# Nanobody substitutions against a thioesterase domain protein

The target is a thioesterase domain-containing protein from the Rhizobium/Agrobacterium group.

Target sequence: MVKKERDDVMETVVGLRDAGVTGRMNNSALLALAEEALARFWQARPTMENEPDFRPTKFECRLYGALKPGDLLRFTVTVDKIGGKSAGFAVAVECNKAHAADIEIVWTAVHPQTAEPVALPEELRDWLYQYLP

Starting nanobody, numbered sequentially rather than by an antibody scheme: EVQLVESGGGLVQAGGSLGLSCSASGLLFRLYAMGWYRQAPGKQREFVARITSSGSTNYADTVKGRFTISRDNAKNTVYLQMNSLKPEDTAVYYCSSALPSSADYWGQGTLVTVSS

Predicted structure:
């Protein structure tokens, strides 16, 4: 039996350094972990020639409860939309098997020199469709 | 806590119409595809319709042209309009979310009975 590690899933335990003075996870720490989960997912993308830059252009976060040091978090990345020049990623967060947060990150593809929005490469679009539920 | 609550089921004569609703809470609804499944007595649960977060729709062959799925993100609600109903459409209809999770999230179901 050979099972590859899932690139769209990241698990971590809330650390003491993630918590603020209240003993609860800082919102900034949660977002940073969500971006890490997205970065791990992104590493699995196909190799492309002349790949555009990708810039975050929108974040949204909805929290449904407090997260504390020692809690086990599971981040799962899906694609929620694929535009001509942008992609939206949903990062669903479970805490102890219960849905705890939703984070949307939108990236816009831009030309590396001019920063003008450019079309998503076709191979990338095809790969992203595998994660569009 | 994620909750999906179906409503609108009932008894209807063949050839009639019925509209189902599903209210969702505990998630950012607009991010996730929503769907309808159904289960007739003694049968496996089967796919009926799905609508993506962007509004694209997909239907089982047995319901194409008769059923319409839609969503209202402002109301966190997904709908199934069922027209030209047949006795074989009799089933408990379940709402589902494509939320990636260790636990499956389903509503309690709503019974649709189509009499001949």
């Amino acid at each position: 039996m050979v099972k590859k590690e899932r690139d769209d899933v990241m698990e971590t335990v809330v650390g003491l350094r993630d918590a603020g003075v209240t003993g609860r996870m800082n919102n900034s720490a949660l977002l940073a972990l969500a971006e890490e989960a997205l970065a791990r997912f992104w590493q699995a993308r196909p190799t492309m020639e002349n790949e555009p830059d990708f810039r975050p252009t929108k974040f949204e976060c909805r929290l449904y409860g407090a997260l504390k040091p020692g809690d086990l978090l599971r981040f799962t990345v899906t694609v929620d939309k694929i535009g001509g020049k942008s992609a939206g990623f949903a990062v669903a967060v479970e805490c102890n098997k219960a849905h705890a947060a939703d984070i949307e990150i939108v990236w816009t593809a831009v030309h590396p020199q001019t920063a003008e929005p450019v079309a998503l490469p076709e191979e990338l679009r095809d790969w992203l469709y595998q994660y569009l539920p | 806590e994620v909750q999906l609550v179906e409503s609108g089921g009932g008894l209807v004569q063949a050839g009639g119409s019925l509209g189902l609703s599903c209210s969702a809470s505990g998630l950012l609804f607009r991010l996730y595809a929503m769907g309808w499944y159904r289960q007739a007595p003694g049968k496996q649960r089967e796919f009926v319709a799905r609508i993506t977060s962007s509004g694209s729709t997909n239907y089982a062959d047995t319901v194409k042209g008769r059923f319409t799925i839609s969503r209202d993100n402002a109301k966190n609600t997904v709908y199934l309009q069922m027209n030209s109903l047949k006795p074989e459409d009799t089933a408990v209809y379940y709402c589902s979310s494509a939320l990636p999770s260790s636990a499956d999230y389903w509503g309690q179901g709503t019974l649709v009975t189509v009499s001949s």

All structures and outcomes here are computed predictions about the binding interface, not measurements.

1. Q: Binder L28, in the CDR1 loop, rests against target E60 and D102, with backbone hydrogen bonds to Y64 and D102. Is L28M predicted to benefit binding? A: Yes, and it becomes the running best. Methionine keeps those contacts and adds target R62, probably because its unbranched, flexible chain reaches farther.

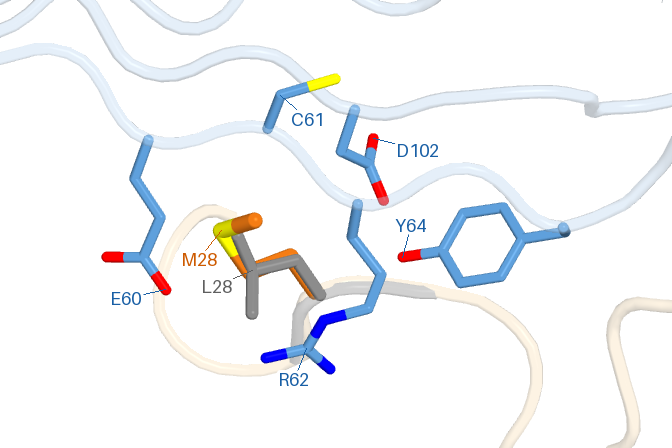
L28M beside target E60, R62, Y64 and D102, with the old side chain gray, the new one orange and target residues blue. Only one of the repeated predictions is pictured each time, with dashes for its possible hydrogen bonds; the description keeps to bonds found in a majority of the models.

2. Q: Binder M28 now lies against target E60, R62 and D102. Would M28T be a gain or a loss? A: A large predicted loss. The candidate cannot be placed reliably on the target. Short, branched threonine may be unable to span the surface that leucine and methionine cover.

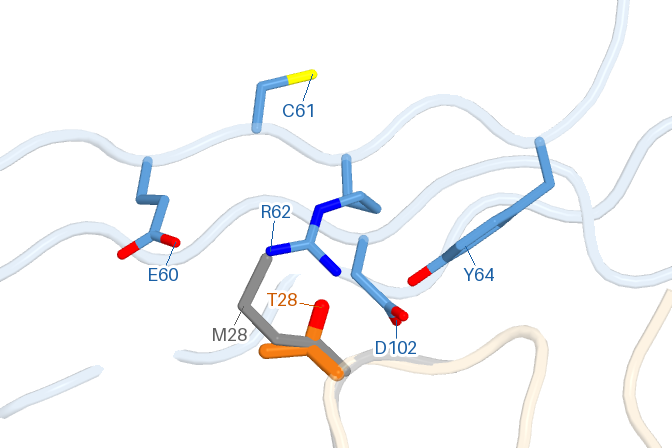
M28T laid onto the earlier pose, near target E60, R62, Y64 and D102.

3. Q: Binder L31, also in CDR1, nestles among target D80, A90 and E104. How should L31F rank against the running best? A: Far below it in predicted binding. Phenylalanine adds target D102 and I103, but binder Y32 loses target A90, and binder S53 loses its hydrogen bond to the target's D80 backbone. The larger ring seems to displace its neighbors.

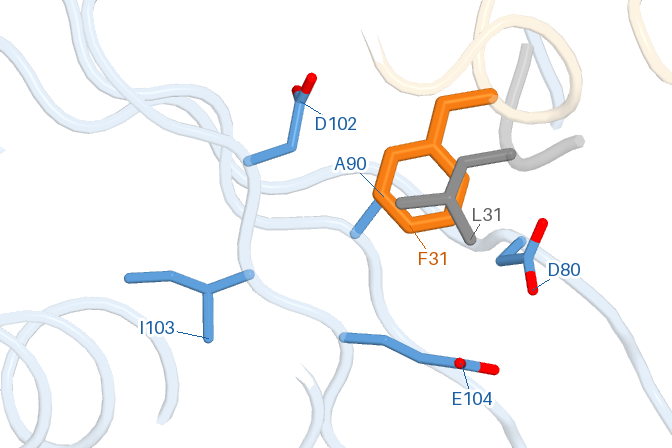
L31F among target D80, A90, D102, I103 and E104.

4. Q: Binder L27 in CDR1 grazes target Y64, H99 and D102, while binder S54 in CDR2 has no lasting partner. Does L27I/S54E help? A: Yes, predicted binding improves, and both substitutions join M28 in the running best. I27 stays peripheral, now also brushing target R62. E54 meets target K81 and L132 and hydrogen-bonds to the I82 backbone. Its reach and negative charge beside a lysine plausibly explain the gain, though neither substitution is tested alone.

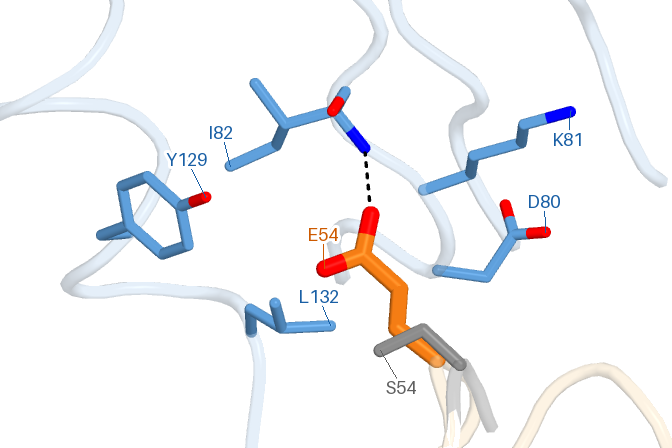
S54E beside target K81, I82 and L132.

5. Q: Binder L31 contacts target D80, A90 and E104, and binder S53 in CDR2 bonds to the backbone of that same D80. Would L31I/S53Y be a gain or a loss? A: A large computed loss. I31 retains leucine's partners, but Y53 trades the D80 bond for contact with target K81. Binder E54 loses target K81 and I82, and binder S102 loses target K97, although binder M28 gains target C61. Tyrosine may crowd CDR2, but isoleucine could share the blame.

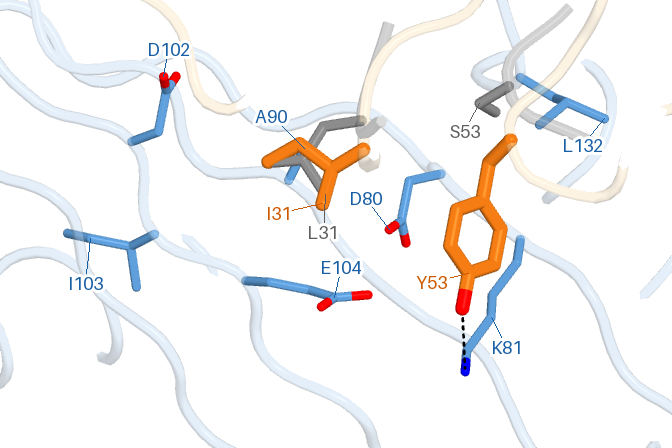
L31I/S53Y with target D80, K81, A90 and E104.

6. Q: Binder S53 and E54 hydrogen-bond to the target backbone at D80 and I82, respectively. Where does S53F/E54F rank? A: Far below the running best, with no dependable binding arrangement predicted. Phenylalanine side chains cannot make such bonds, and their bulk may fit poorly along this strand.

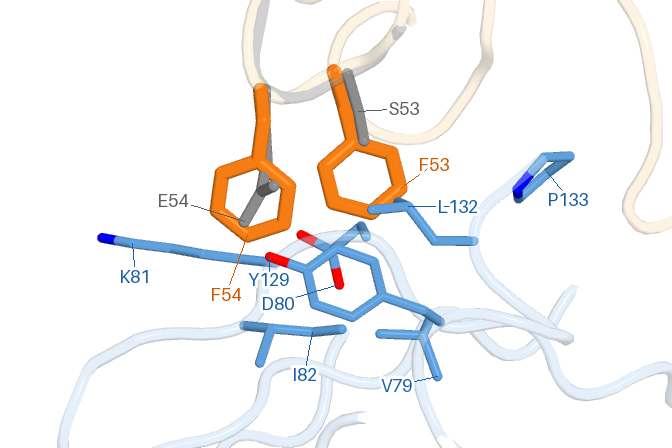
S53F/E54F laid onto the earlier pose, near target D80, K81, I82 and L132.

7. Q: Binder I27 skims target R62, Y64, H99 and D102, while binder P100 in CDR3 sits against target T76 and A92. Can I27L/P100L be regarded as beneficial? A: No, it is predicted to be highly detrimental. L27 keeps the same light contacts, but L100 only grazes T76. Binder A98 and S102 also lose target P133 and K97, respectively. Proline's rigid ring may hold CDR3 in shape, making its removal the likelier cause.

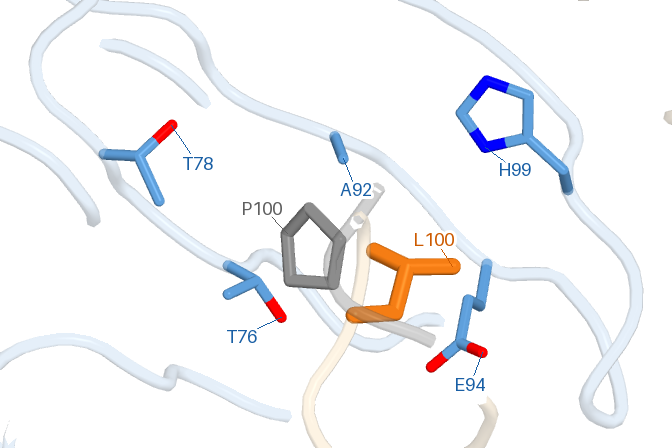
P100L near target T76, T78 and A92.

8. Q: Binder L31 fits between target D80, A90 and E104. Would L31Y be a gain or a loss? A: A large predicted loss, leaving the nanobody's placement uncertain. As with phenylalanine, an aromatic ring is probably too bulky here.

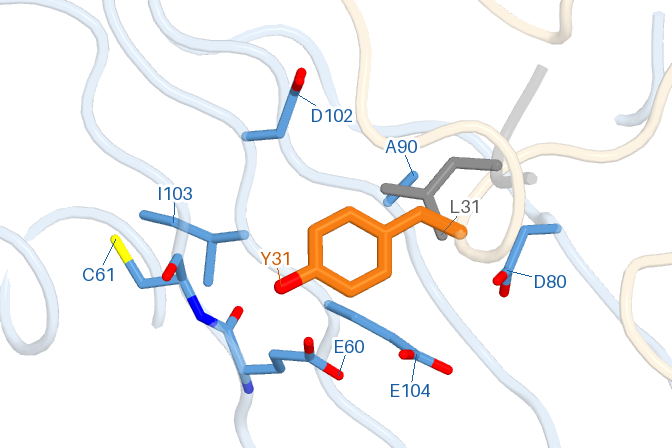
L31Y with target D80, A90, D102 and E104.

9. Q: Binder L31 touches target D80, A90 and E104, while its neighbor Y32 leans on target A90 and D102 and hydrogen-bonds to the latter. How should L31N/Y32L rank? A: Far below the running best, with no trustworthy complex predicted. Asparagine makes a nonpolar contact polar, and leucine lacks tyrosine's hydroxyl. Either could be responsible.

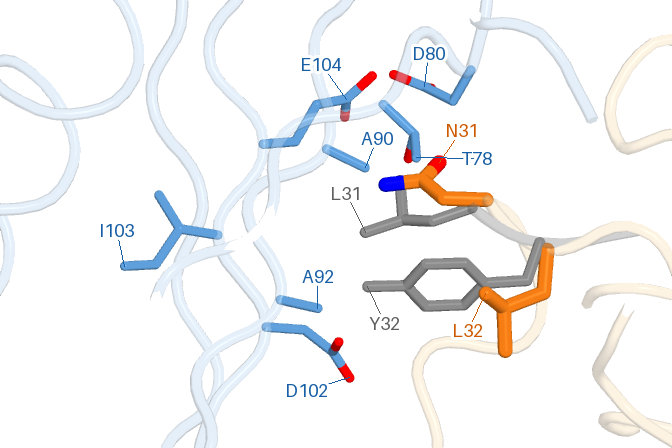
L31N/Y32L laid onto the earlier pose, near target D80, A90, D102 and E104.

10. Q: Binder Y32 engages target A90 and D102, whereas binder R50 in CDR2 only brushes target P133. Is Y32W/R50N beneficial? A: No, predicted binding is much worse, and no reliable orientation emerges. Tryptophan is larger than tyrosine and may not preserve the D102 bond, but its effect cannot be separated from the loss of arginine.

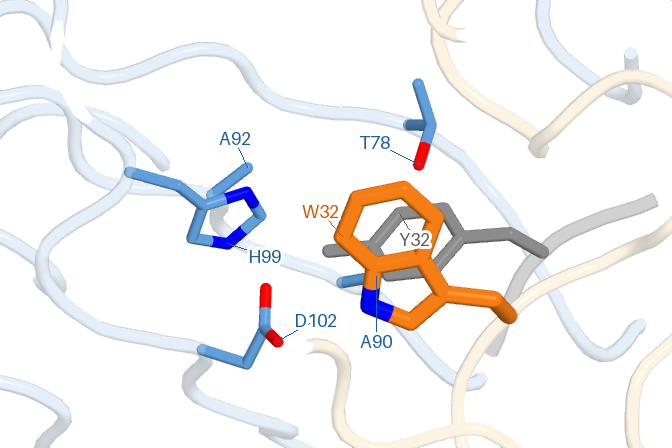
Y32W near target A90, A92 and D102.

11. Q: Binder P100 presses against target T76 and A92. Would P100A be a gain or a loss? A: A large modelled loss. Alanine merely skims target T78. Binder A98 loses target P133, and binder S102 loses target K97 and its backbone hydrogen bond to target E94. With both smaller and larger replacements loosening CDR3, proline's ring probably matters more than size alone.

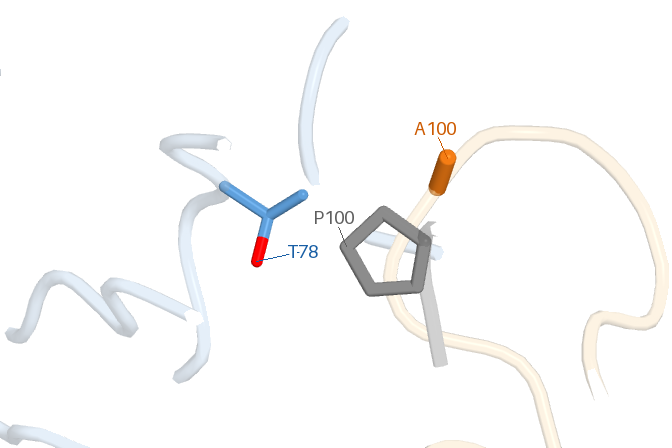
P100A near target T78, with the old binder laid onto the new pose.

12. Q: Binder R50 lightly touches target P133, and binder E54 reaches target K81, I82 and L132. How does R50Y/E54D compare with the running best? A: It falls below it in predicted binding. Y50 finds no consistent partner, and D54 only grazes target D80 and L132. Aspartate keeps the charge but seems too short for the I82 bond, though R50Y may also contribute.

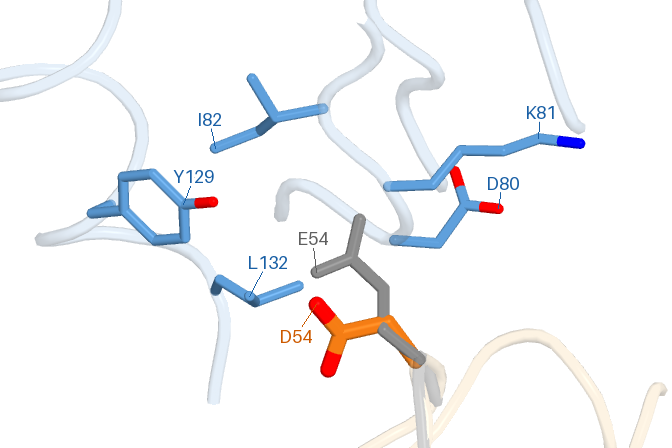
E54D beside target D80, K81, I82 and L132.

13. Q: Binder R50 makes glancing contact with target P133. Does R50I alone benefit binding? A: No, it is predicted to do great harm, and the bound position becomes uncertain. So slight a contact does not explain this result.

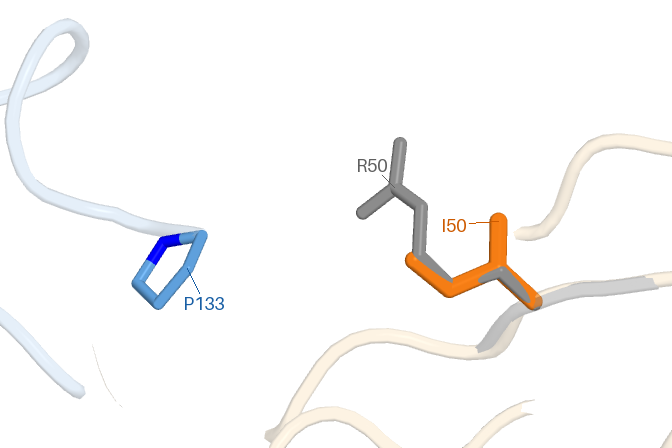
R50I laid onto the earlier pose, near target P133.

14. Q: Binder G26 in CDR1 brushes target Y64 and H99, and binder S101 in CDR3 brushes target E94. Would G26S/S101R be a gain or a loss? A: A large predicted loss, without a convincing complex. The contacts offer little explanation. Glycine's flexibility may matter to CDR1, or arginine may crowd CDR3.

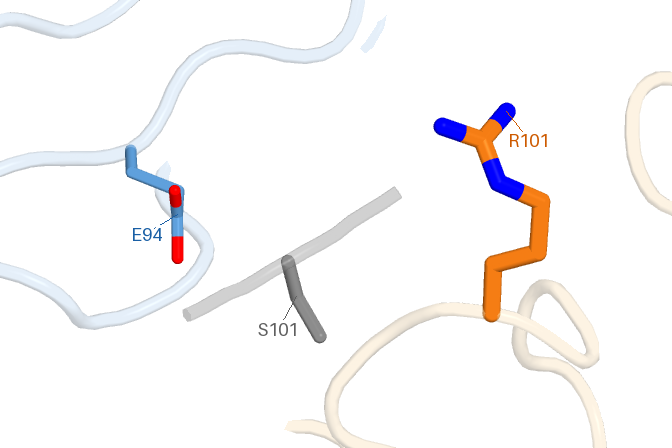
S101R laid onto the earlier pose, near target E94.

15. Q: Binder L31 spans target D80, A90 and E104. Where should L31V rank? A: Far below the running best in computed binding. Valine keeps only E104. Binder A33 gains target P133, but binder S102 loses target K97, and binder Y105 loses its hydrogen bond to the target's H99 backbone. Valine appears too short for a site where aromatic rings appear too large.

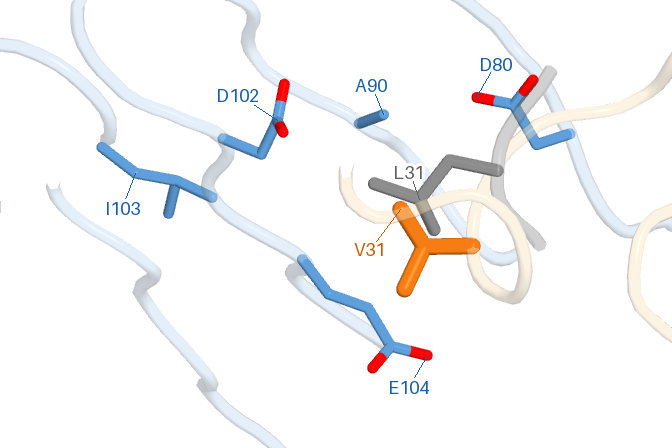
L31V among target D80, A90 and E104.

The best design overall is candidate 4, carrying L27I/L28M/S54E. Its predicted binding is far better than the starting nanobody's, and its interface is modelled with confidence.

Final sequence: EVQLVESGGGLVQAGGSLGLSCSASGIMFRLYAMGWYRQAPGKQREFVARITSEGSTNYADTVKGRFTISRDNAKNTVYLQMNSLKPEDTAVYYCSSALPSSADYWGQGTLVTVSS

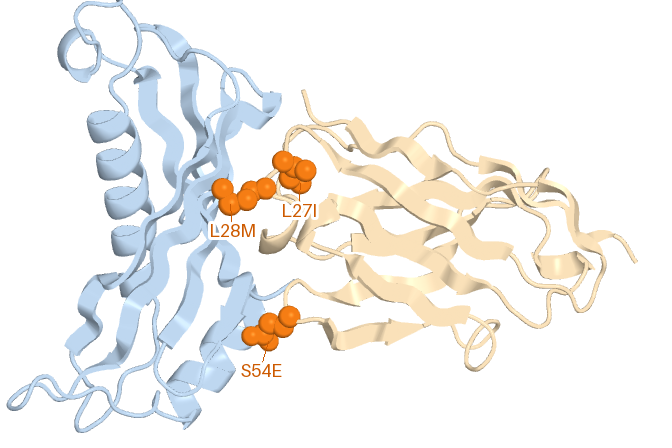
The final complex, with the target pale blue, the binder pale orange and side chains that differ from the start as orange spheres.

What does this target want from a binder? The predictions favor a close fit along its strands. In binder CDR1, that means long, flexible methionine at 28 against target E60, R62 and D102, leucine at 31 over target A90, and tyrosine at 32 bonding to target D102. Binder R30, never varied, forms salt bridges with target E60 and E104 despite the like charge of nearby K58.

In CDR2, the predictions favor small, polar serine at 53 and far-reaching glutamate at 54, bonding to the target backbone at D80 and I82, though this evidence comes from paired substitutions. In CDR3, they favor proline at 100 against target T76 and A92, with binder S102 bonding to target E94.

They disfavor shortening binder position 28 to threonine, aromatic or smaller residues at 31, aromatic rings at 53 and 54, and replacing P100 or R50. Extra contacts at one position can come with losses nearby, and a residue that hardly meets the target is not necessarily free to change.